Target: DUF3870 domain-containing protein, from Bacillota.

Target sequence: MKTLIVAGHARLPGGMAAKSLYETITITAEVDRKYGVIIEASCTLATEHARTYFSSLLKGYSLQDGLEEPLEEIRTRYLGKAGNALESALKDLYKQYQQVNS

Starting nanobody, numbered sequentially from its first residue: QVQLVESGGGVVQTGDSLMLSCTVSGHLSSDYLLGWFRQTPRKQREFVAAILSEGDTTIYGNSVKGRFTVSRDNAKNMVYLRMNSLKPEDTAVYFCAVRDFSYGRSLSRFVFTYWGQGTQVTVSS

The predicted pose of the binder on its target:
Amino acid sequence: MKTLIVAGHARLPGGMAAKSLYETITITAEVDRKYGVIIEASCTLATEHARTYFSSLLKGYSLQDGLEEPLEEIRTRYLGKAGNALESALKDLYKQYQQVNS
Amino acid sequence: QVQLVESGGGVVQTGDSLMLSCTVSGHLSSDYLLGWFRQTPRKQREFVAAILSEGDTTIYGNSVKGRFTVSRDNAKNMVYLRMNSLKPEDTAVYFCAVRDFSYGRSLSRFVFTYWGQGTQVTVSS
């Protein structure tokens, strides 16, 4: 198997309901194991258009090159409450990727 | 140094097919990602397609999946982008680019990406 699914998670502060309910955002990426290239990506944004658009920002980037370019894409292209959470989830995903390849 | 030269661009009609070529010269390892990007005057650069050197894994941008095919010829150091069912929205300058994985990633530096000069594709309605 030459690919892996890597996932990252972050919480949405404004989505905190009373008691124990949490809103989280999850990013998943199918990456090439050897080179870390993002082949497919998705996230738990509510609409299919948003998920498909988000995927288009990440495909083709290699995680071996770090996150500077993907994070900049999110910052400049996603103008919504979930933007900070998407960045945090992507950083969490990168941490998981680094652990798998260490 | 790696040099990339695109060719095959031109003016075509909606629905036509076109094949772009990228000639890769210079020292390129056996471990690379070779990709196609496109740029229009009104939009930021868009990822189009890529192929990994090992396993021939291909990756397609969402706007071109199912219409475009990336392939390579190792003997000639060439990569191709076959574009079918072209639409006016595909009008752009198309760039070939490579990421060579043979250079390990140091904590203090990133690995360089090499780019070609681009070839214009114009799709008339």

Everything below is computed rather than measured: each variant's structure is a model of the complex, and its effect on binding is judged from that model and how its interface scores.

### Round 1: R105T

R105T, in CDR3, is predicted to be neutral, so the parent sequence keeps R105. In the parent, the arginine lies against the target's Q64 and makes no salt bridge. The shorter, uncharged threonine rests on the target's D65 instead. One modest contact replaces another, which probably explains why so little changes.

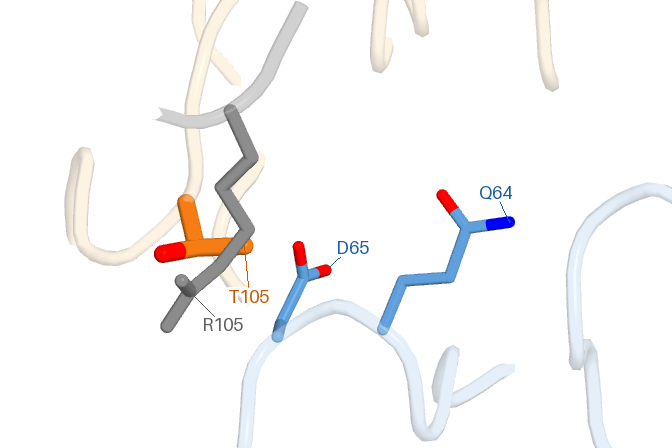
R105T in close-up, with the old side chain in gray, the new one in orange and the target's Q64 and D65 in blue. Each close-up shows one of several predicted models, with close polar atoms joined by dashes; only those that persist from model to model count as bonds in the text.

### Round 2: F112Y

F112Y, near the end of CDR3, is predicted to bind more tightly, and Y112 joins the parent sequence. F112 has no steady contact with the target. Y112 keeps the aromatic ring and adds a hydroxyl, and its side chain hydrogen-bonds to the backbone of the target's G60. The model also gains backbone hydrogen bonds from the binder's R45 to the target's R77 and from V111 to E69, while E54 now packs against K34. The added polar group is a plausible source of the gain.

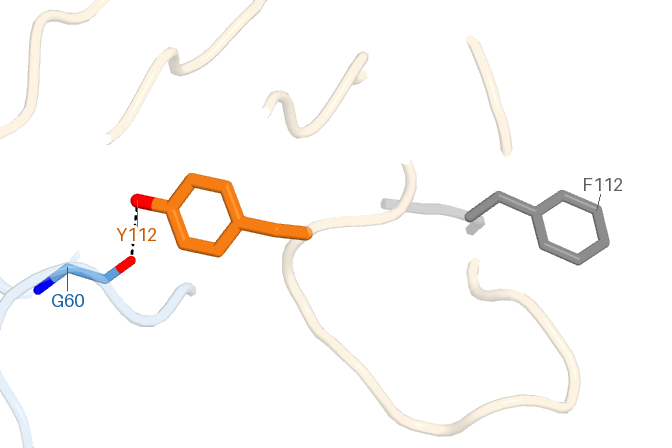
F112Y in close-up, with the target's G60.

### Round 3: F101K

F101K, in CDR3, is predicted to bind much more weakly, and F101 stays. In the parent sequence, the phenylalanine packs against the target's Y35 and S62. With lysine there, the model no longer settles on a dependable placement for the binder, so no new contacts can be read. The likely problem is the loss of an aromatic ring from a spot that uses one for packing.

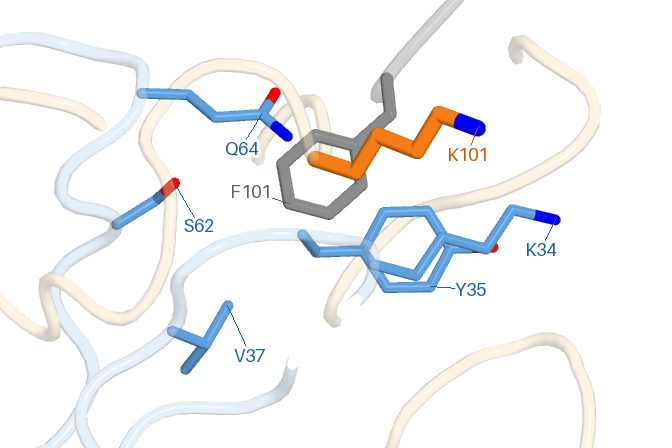
F101K in close-up, with the target's K34, Y35, V37, S62 and Q64.

### Round 4: R99P

R99P, at the start of CDR3, is expected to reduce affinity sharply, so R99 is kept. The arginine forms a salt bridge with the target's D65. Proline has no charge to offer that aspartate, and the predicted binding pose becomes unreliable. Losing the charge pair is one likely cause; proline's rigidity may be another, and this mutation cannot separate the two.

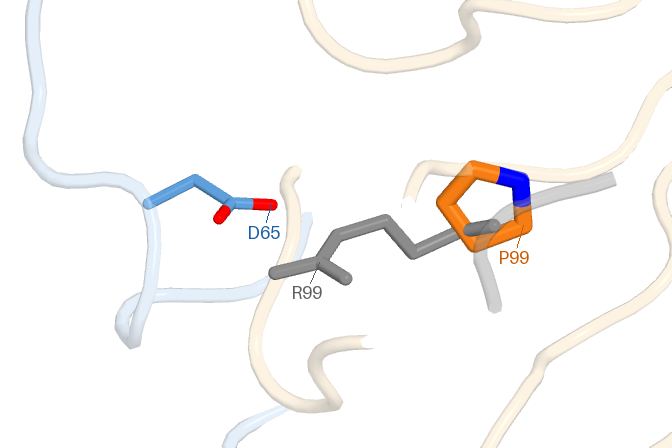
R99P in close-up, with the target's D65.

### Round 5: V111R

V111R, in CDR3 beside Y112, is predicted to be beneficial, and R111 enters the parent sequence. V111 packs against the target's Y61 and D65, and its backbone hydrogen-bonds to E69. R111 keeps the backbone bond and the contact with Y61, and its side chain adds hydrogen bonds to the backbone of L57 and K59. The binder's F110 loses its packing on E69. A long, polar side chain probably suits this position because it can reach backbone groups that valine cannot bond to.

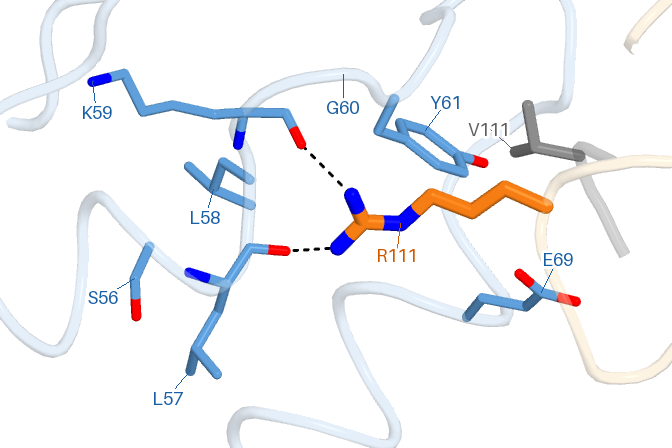
V111R in close-up, with the target's S56, L57, L58, K59, G60, Y61 and E69.

### Round 6: S30D

S30D, in CDR1, is predicted to make essentially no difference, and the parent sequence keeps S30. Neither the serine nor the aspartate has a steady contact with the target. A new negative charge that finds no partner would be expected to do little, and that is what the model shows.

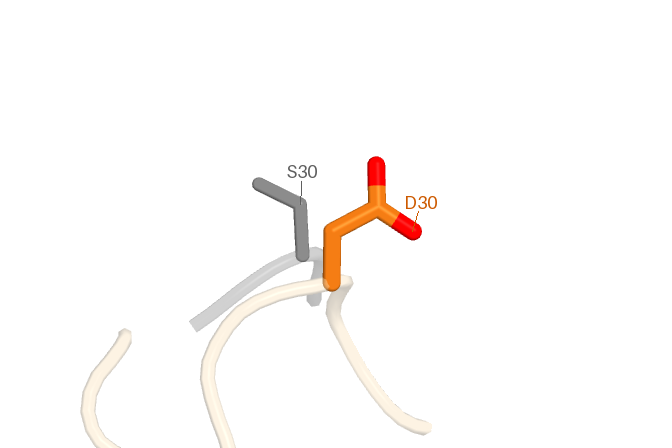
S30D in close-up, with no target residue near enough to be drawn.

### Round 7: L52R

L52R, in CDR2, is predicted to be strongly deleterious, so L52 remains. The leucine packs against the target's D32 and Y35. Once arginine replaces it, the model offers no trustworthy pose. Exchanging a compact hydrophobic side chain for a long, charged one probably spoils the packing here, even though an acidic residue, D32, is close by.

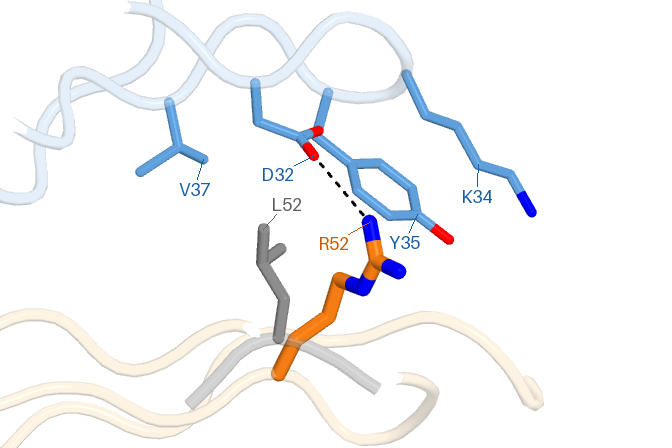
L52R in close-up, with the target's D32, K34, Y35 and V37.

### Round 8: I59V

I59V, in CDR2, is expected to leave affinity about where it was, and I59 stays in the parent sequence. Both side chains pack against the target's I39 and K59. Valine is slightly smaller but still branched and hydrophobic, which likely explains the tolerance. The backbone hydrogen bond from the binder's F110 to the target's E69 disappears from the model, without a visible penalty.

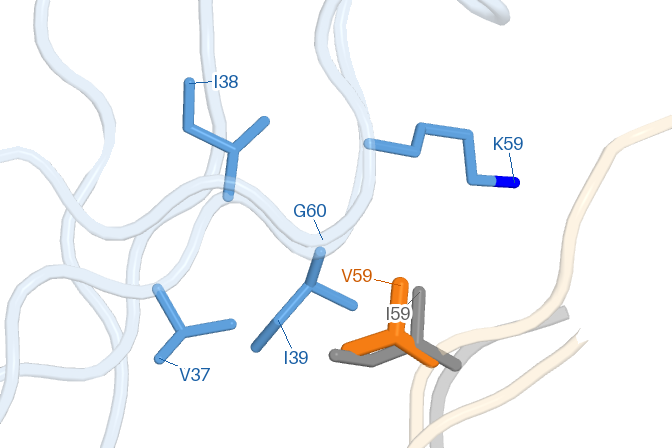
I59V in close-up, with the target's V37, I38, I39, K59 and G60.

### Round 9: I59F

I59F puts a larger side chain at the same CDR2 position and is predicted to bind much more weakly; I59 is retained. F59 still touches the target, packing on V37, I39 and G60, but the contact with K59 is gone. Elsewhere, the binder's F47 loses its packing on G60, E54 its hydrogen bond to Y35, and F110 its backbone bond to E69. The aromatic ring is probably too bulky for a place that accepts isoleucine or valine.

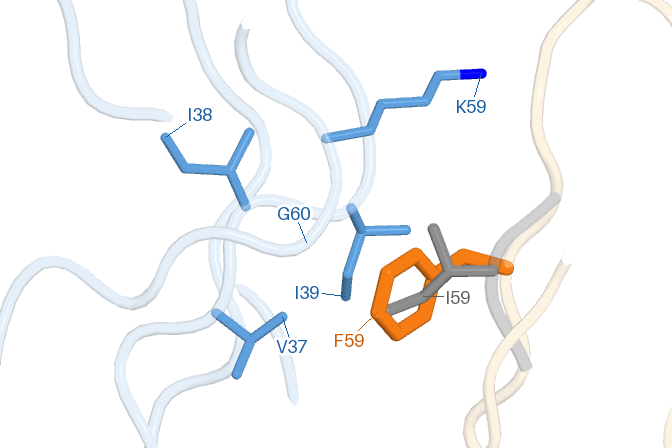
I59F in close-up, with the target's V37, I38, I39, K59 and G60.

### Round 10: L33F, R99L and F110L

L33F in CDR1, combined with R99L and F110L in CDR3, is predicted to be strongly deleterious, and none of the three is carried forward. F33 still packs on the target's V37, as L33 does. L99 has no steady contact, so the salt bridge to D65 is lost, and L110 only grazes Y61 and E73. The whole pose shifts: the binder's L107 and S108 pick up contacts with S62, D65 and Y61, while F47 lets go of K59 and G60 and E54 loses its bond to Y35. The missing charge pair may contribute, but the three mutations cannot be judged separately.

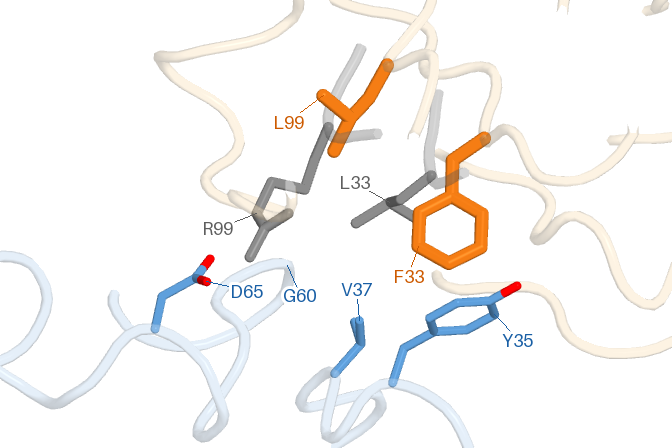
L33F and R99L in close-up, with the target's Y35, V37, G60 and D65.

### Round 11: F101I

F101I, in CDR3, is expected to reduce affinity by a large margin, so F101 stays in the parent sequence. The phenylalanine now packs on the target's Y35, V37 and S62. Isoleucine is hydrophobic too, yet the model again fails to find a convincing pose. Hydrophobic character alone therefore seems insufficient here; the aromatic ring appears to matter.

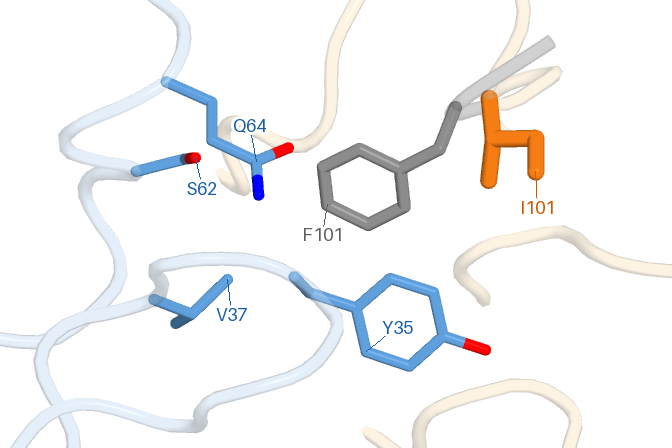
F101I in close-up, with the target's Y35, V37, S62 and Q64.

### Round 12: R105S

R105S, in CDR3, is predicted to be neutral, and R105 is left in place. In the current parent sequence the arginine packs on the target's D65, and the small serine does the same. The binder's F110 loses its backbone hydrogen bond to E69, again with little consequence. As with threonine, a short polar side chain seems able to stand in for whatever this arginine contributes.

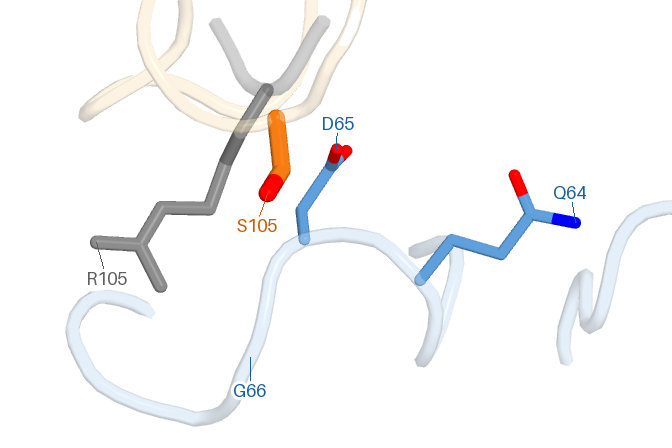
R105S in close-up, with the target's Q64, D65 and G66.

### Round 13: F110Y

F110Y, in CDR3, makes no real difference to predicted binding, and the parent sequence still has F110. The phenylalanine's link to the target is a hydrogen bond from its backbone to E69. With tyrosine, only a faint contact with E69 remains. The side chains are similar, and the phenylalanine ring itself does little at the interface, so a small effect is unsurprising.

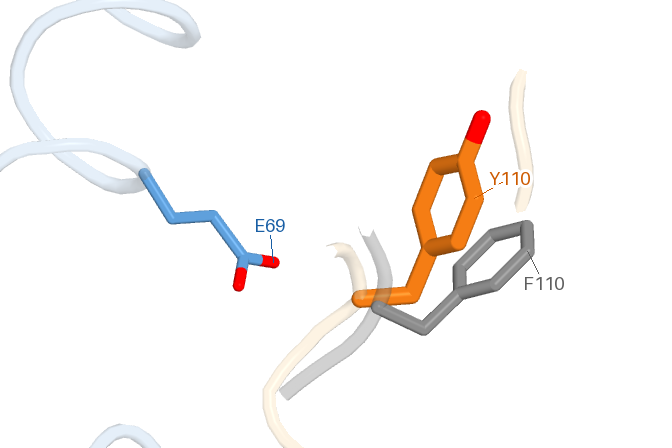
F110Y in close-up, with the target's E69.

### Round 14: I59V, F101M and R105W

I59V in CDR2, together with F101M and R105W in CDR3, is predicted to bind much more weakly, and all three mutations are dropped. No reliable pose emerges, so their new contacts are unknown. In the parent sequence, I59 packs on the target's I39 and K59, F101 on Y35, V37 and S62, and R105 on D65. I59V is neutral by itself, which points toward F101M, R105W or the combination, without saying which.

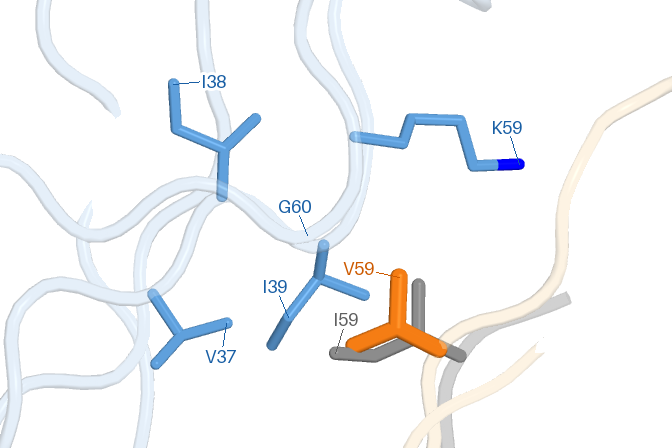
I59V in close-up, with the target's V37, I38, I39, K59 and G60.

### Round 15: F101M

F101M on its own is predicted to bind more weakly, though the drop is smaller than with lysine or isoleucine; F101 is kept. Methionine still packs on the target's Y35 but loses V37 and S62. The binder's F47 also gives up K59 and G60, and E54 its hydrogen bond to Y35. A flexible, hydrophobic chain seems to replace the aromatic ring only in part.

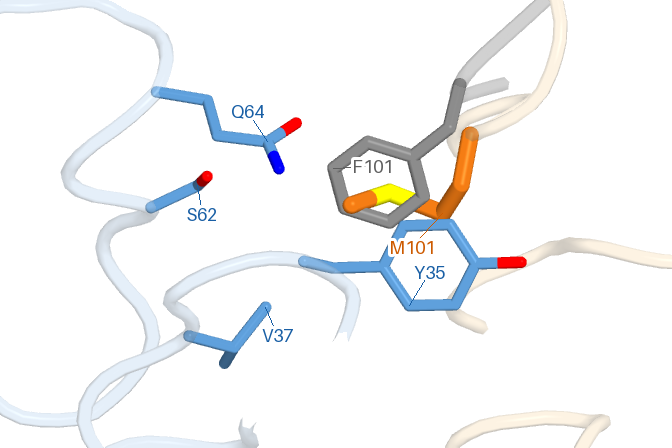
F101M in close-up, with the target's Y35, V37, S62 and Q64.

### Round 16: L52P, E54K and R105S

L52P and E54K in CDR2, made along with R105S in CDR3, are expected to reduce affinity severely, and the parent sequence is unchanged. L52 packs on the target's D32 and Y35, while E54 makes a salt bridge with K34 and a hydrogen bond to Y35. The variant has no dependable pose. R105S is neutral alone, so the CDR2 mutations are the likelier trouble; K54 would set a positive charge where K34 favors a negative one, but L52P could matter as much.

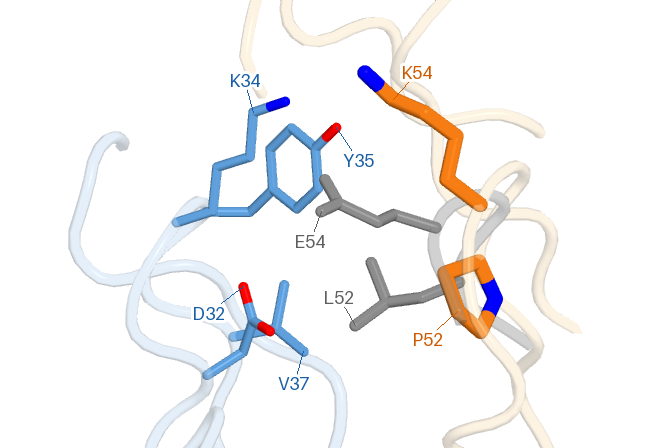
L52P and E54K in close-up, with the target's D32, K34, Y35 and V37.

### Round 17: L52I, Y103L and G104P

L52I in CDR2, with Y103L and G104P in CDR3, is predicted to enhance affinity, and all three mutations join the parent sequence. I52 keeps the packing on the target's D32 and Y35 and adds V37. Positions 103 and 104 have no steady contact before or after. The binder's R109 gains salt bridges with E69 and E73, despite sitting near the like-charged R77, while E54 loses its bond to Y35 and R111 its backbone bond to E69. Which mutation brings the gain is not resolved.

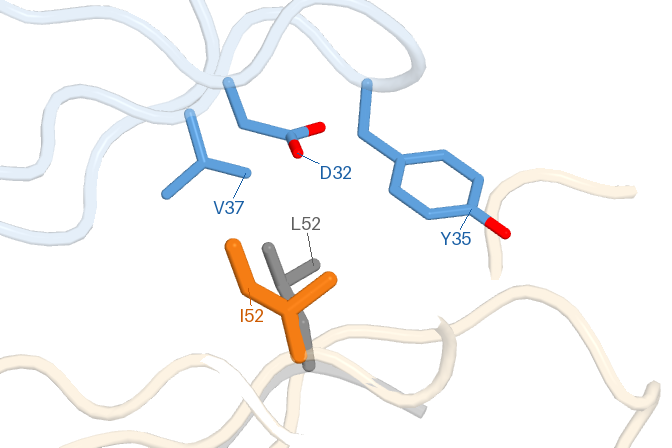
L52I in close-up, with the target's D32, Y35 and V37.

### Round 18: E54F

E54F, in CDR2, is predicted to be neutral, so E54 stays. The glutamate packs on the target's K34 and Y35 and forms a salt bridge with K34. F54 gives up that charge pair but packs on D32, K34 and Y35. Meanwhile, the binder's I52 loses D32 and Y35, and K65 gains a salt bridge with E40. Aromatic packing may roughly offset the lost charge.

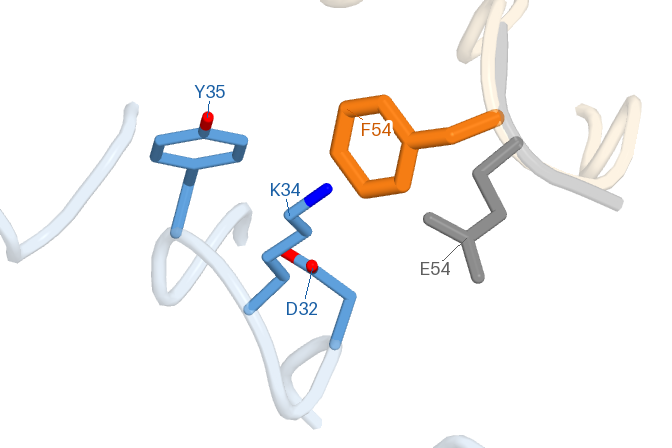
E54F in close-up, with the target's D32, K34 and Y35.

### Round 19: Y112L

Y112L, in CDR3, is predicted to bind more weakly, and Y112 is retained. Leucine has no hydroxyl, so the side-chain hydrogen bond to the backbone of the target's G60 goes, and no steady contact replaces it. Salt bridges from the binder's R109 to E69 and from R111 to E68 and E69 also vanish. Losing the polar group is the simplest explanation.

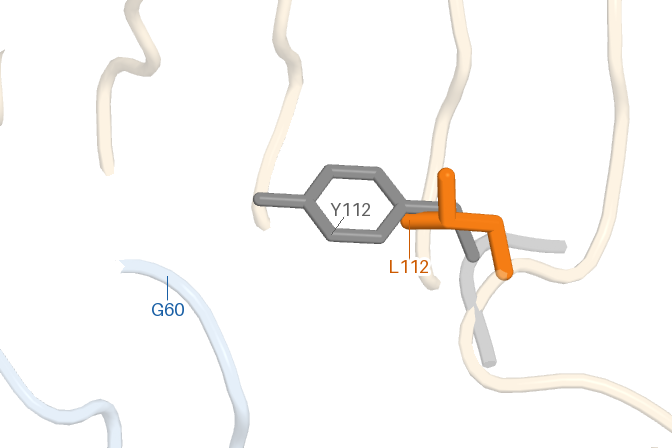
Y112L in close-up, with the target's G60.

### The best design

The best design is the parent sequence from round 17, carrying L52I, Y103L, G104P, V111R and F112Y. It is predicted to bind much more tightly than the starting nanobody, although real binding remains untested.

Best nanobody: QVQLVESGGGVVQTGDSLMLSCTVSGHLSSDYLLGWFRQTPRKQREFVAAIISEGDTTIYGNSVKGRFTVSRDNAKNMVYLRMNSLKPEDTAVYFCAVRDFSLPRSLSRFRYTYWGQGTQVTVSS

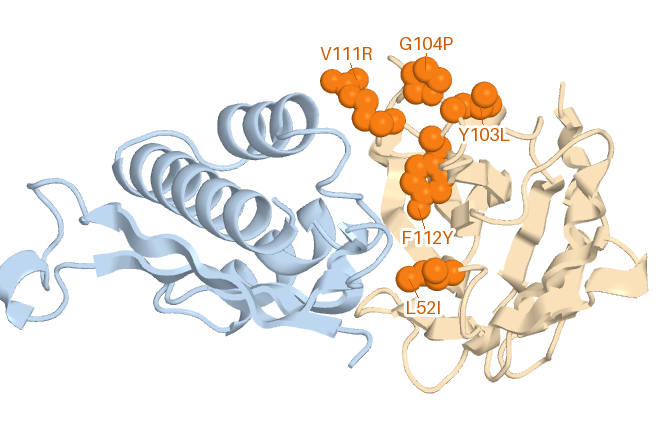
The whole complex, with the target in pale blue, the binder in pale orange and the side chains that differ from the start as orange spheres.

### What this target wants from a binder

The predictions favor an aromatic side chain at position 101, packed against the target's Y35, V37 and S62. Lysine, isoleucine and methionine all do worse there, methionine least badly.

In CDR2, position 52 favors a compact hydrophobic residue facing D32, Y35 and V37. Leucine and isoleucine both appear in good designs, though isoleucine's own contribution is untested; arginine is best avoided. Position 59 takes isoleucine or valine against I39 and K59, but not phenylalanine.

The target's acidic patch, D65, E68, E69 and E73, favors arginines in CDR3. R99 pairs with D65, and both replacements fare badly, though one is proline and the other came with two more mutations. R111 is a clear predicted improvement over valine, and R109 pairs with E69 and E73 in the best design, though it was never varied. At position 112, tyrosine is favored over phenylalanine and leucine, consistent with its bond to the backbone of G60.

Other positions leave more freedom. Threonine or serine can replace R105, tyrosine can replace F110, and S30 tolerates aspartate. E54 suits K34, but phenylalanine does about as well; lysine there is a doubtful choice, tested only in combination.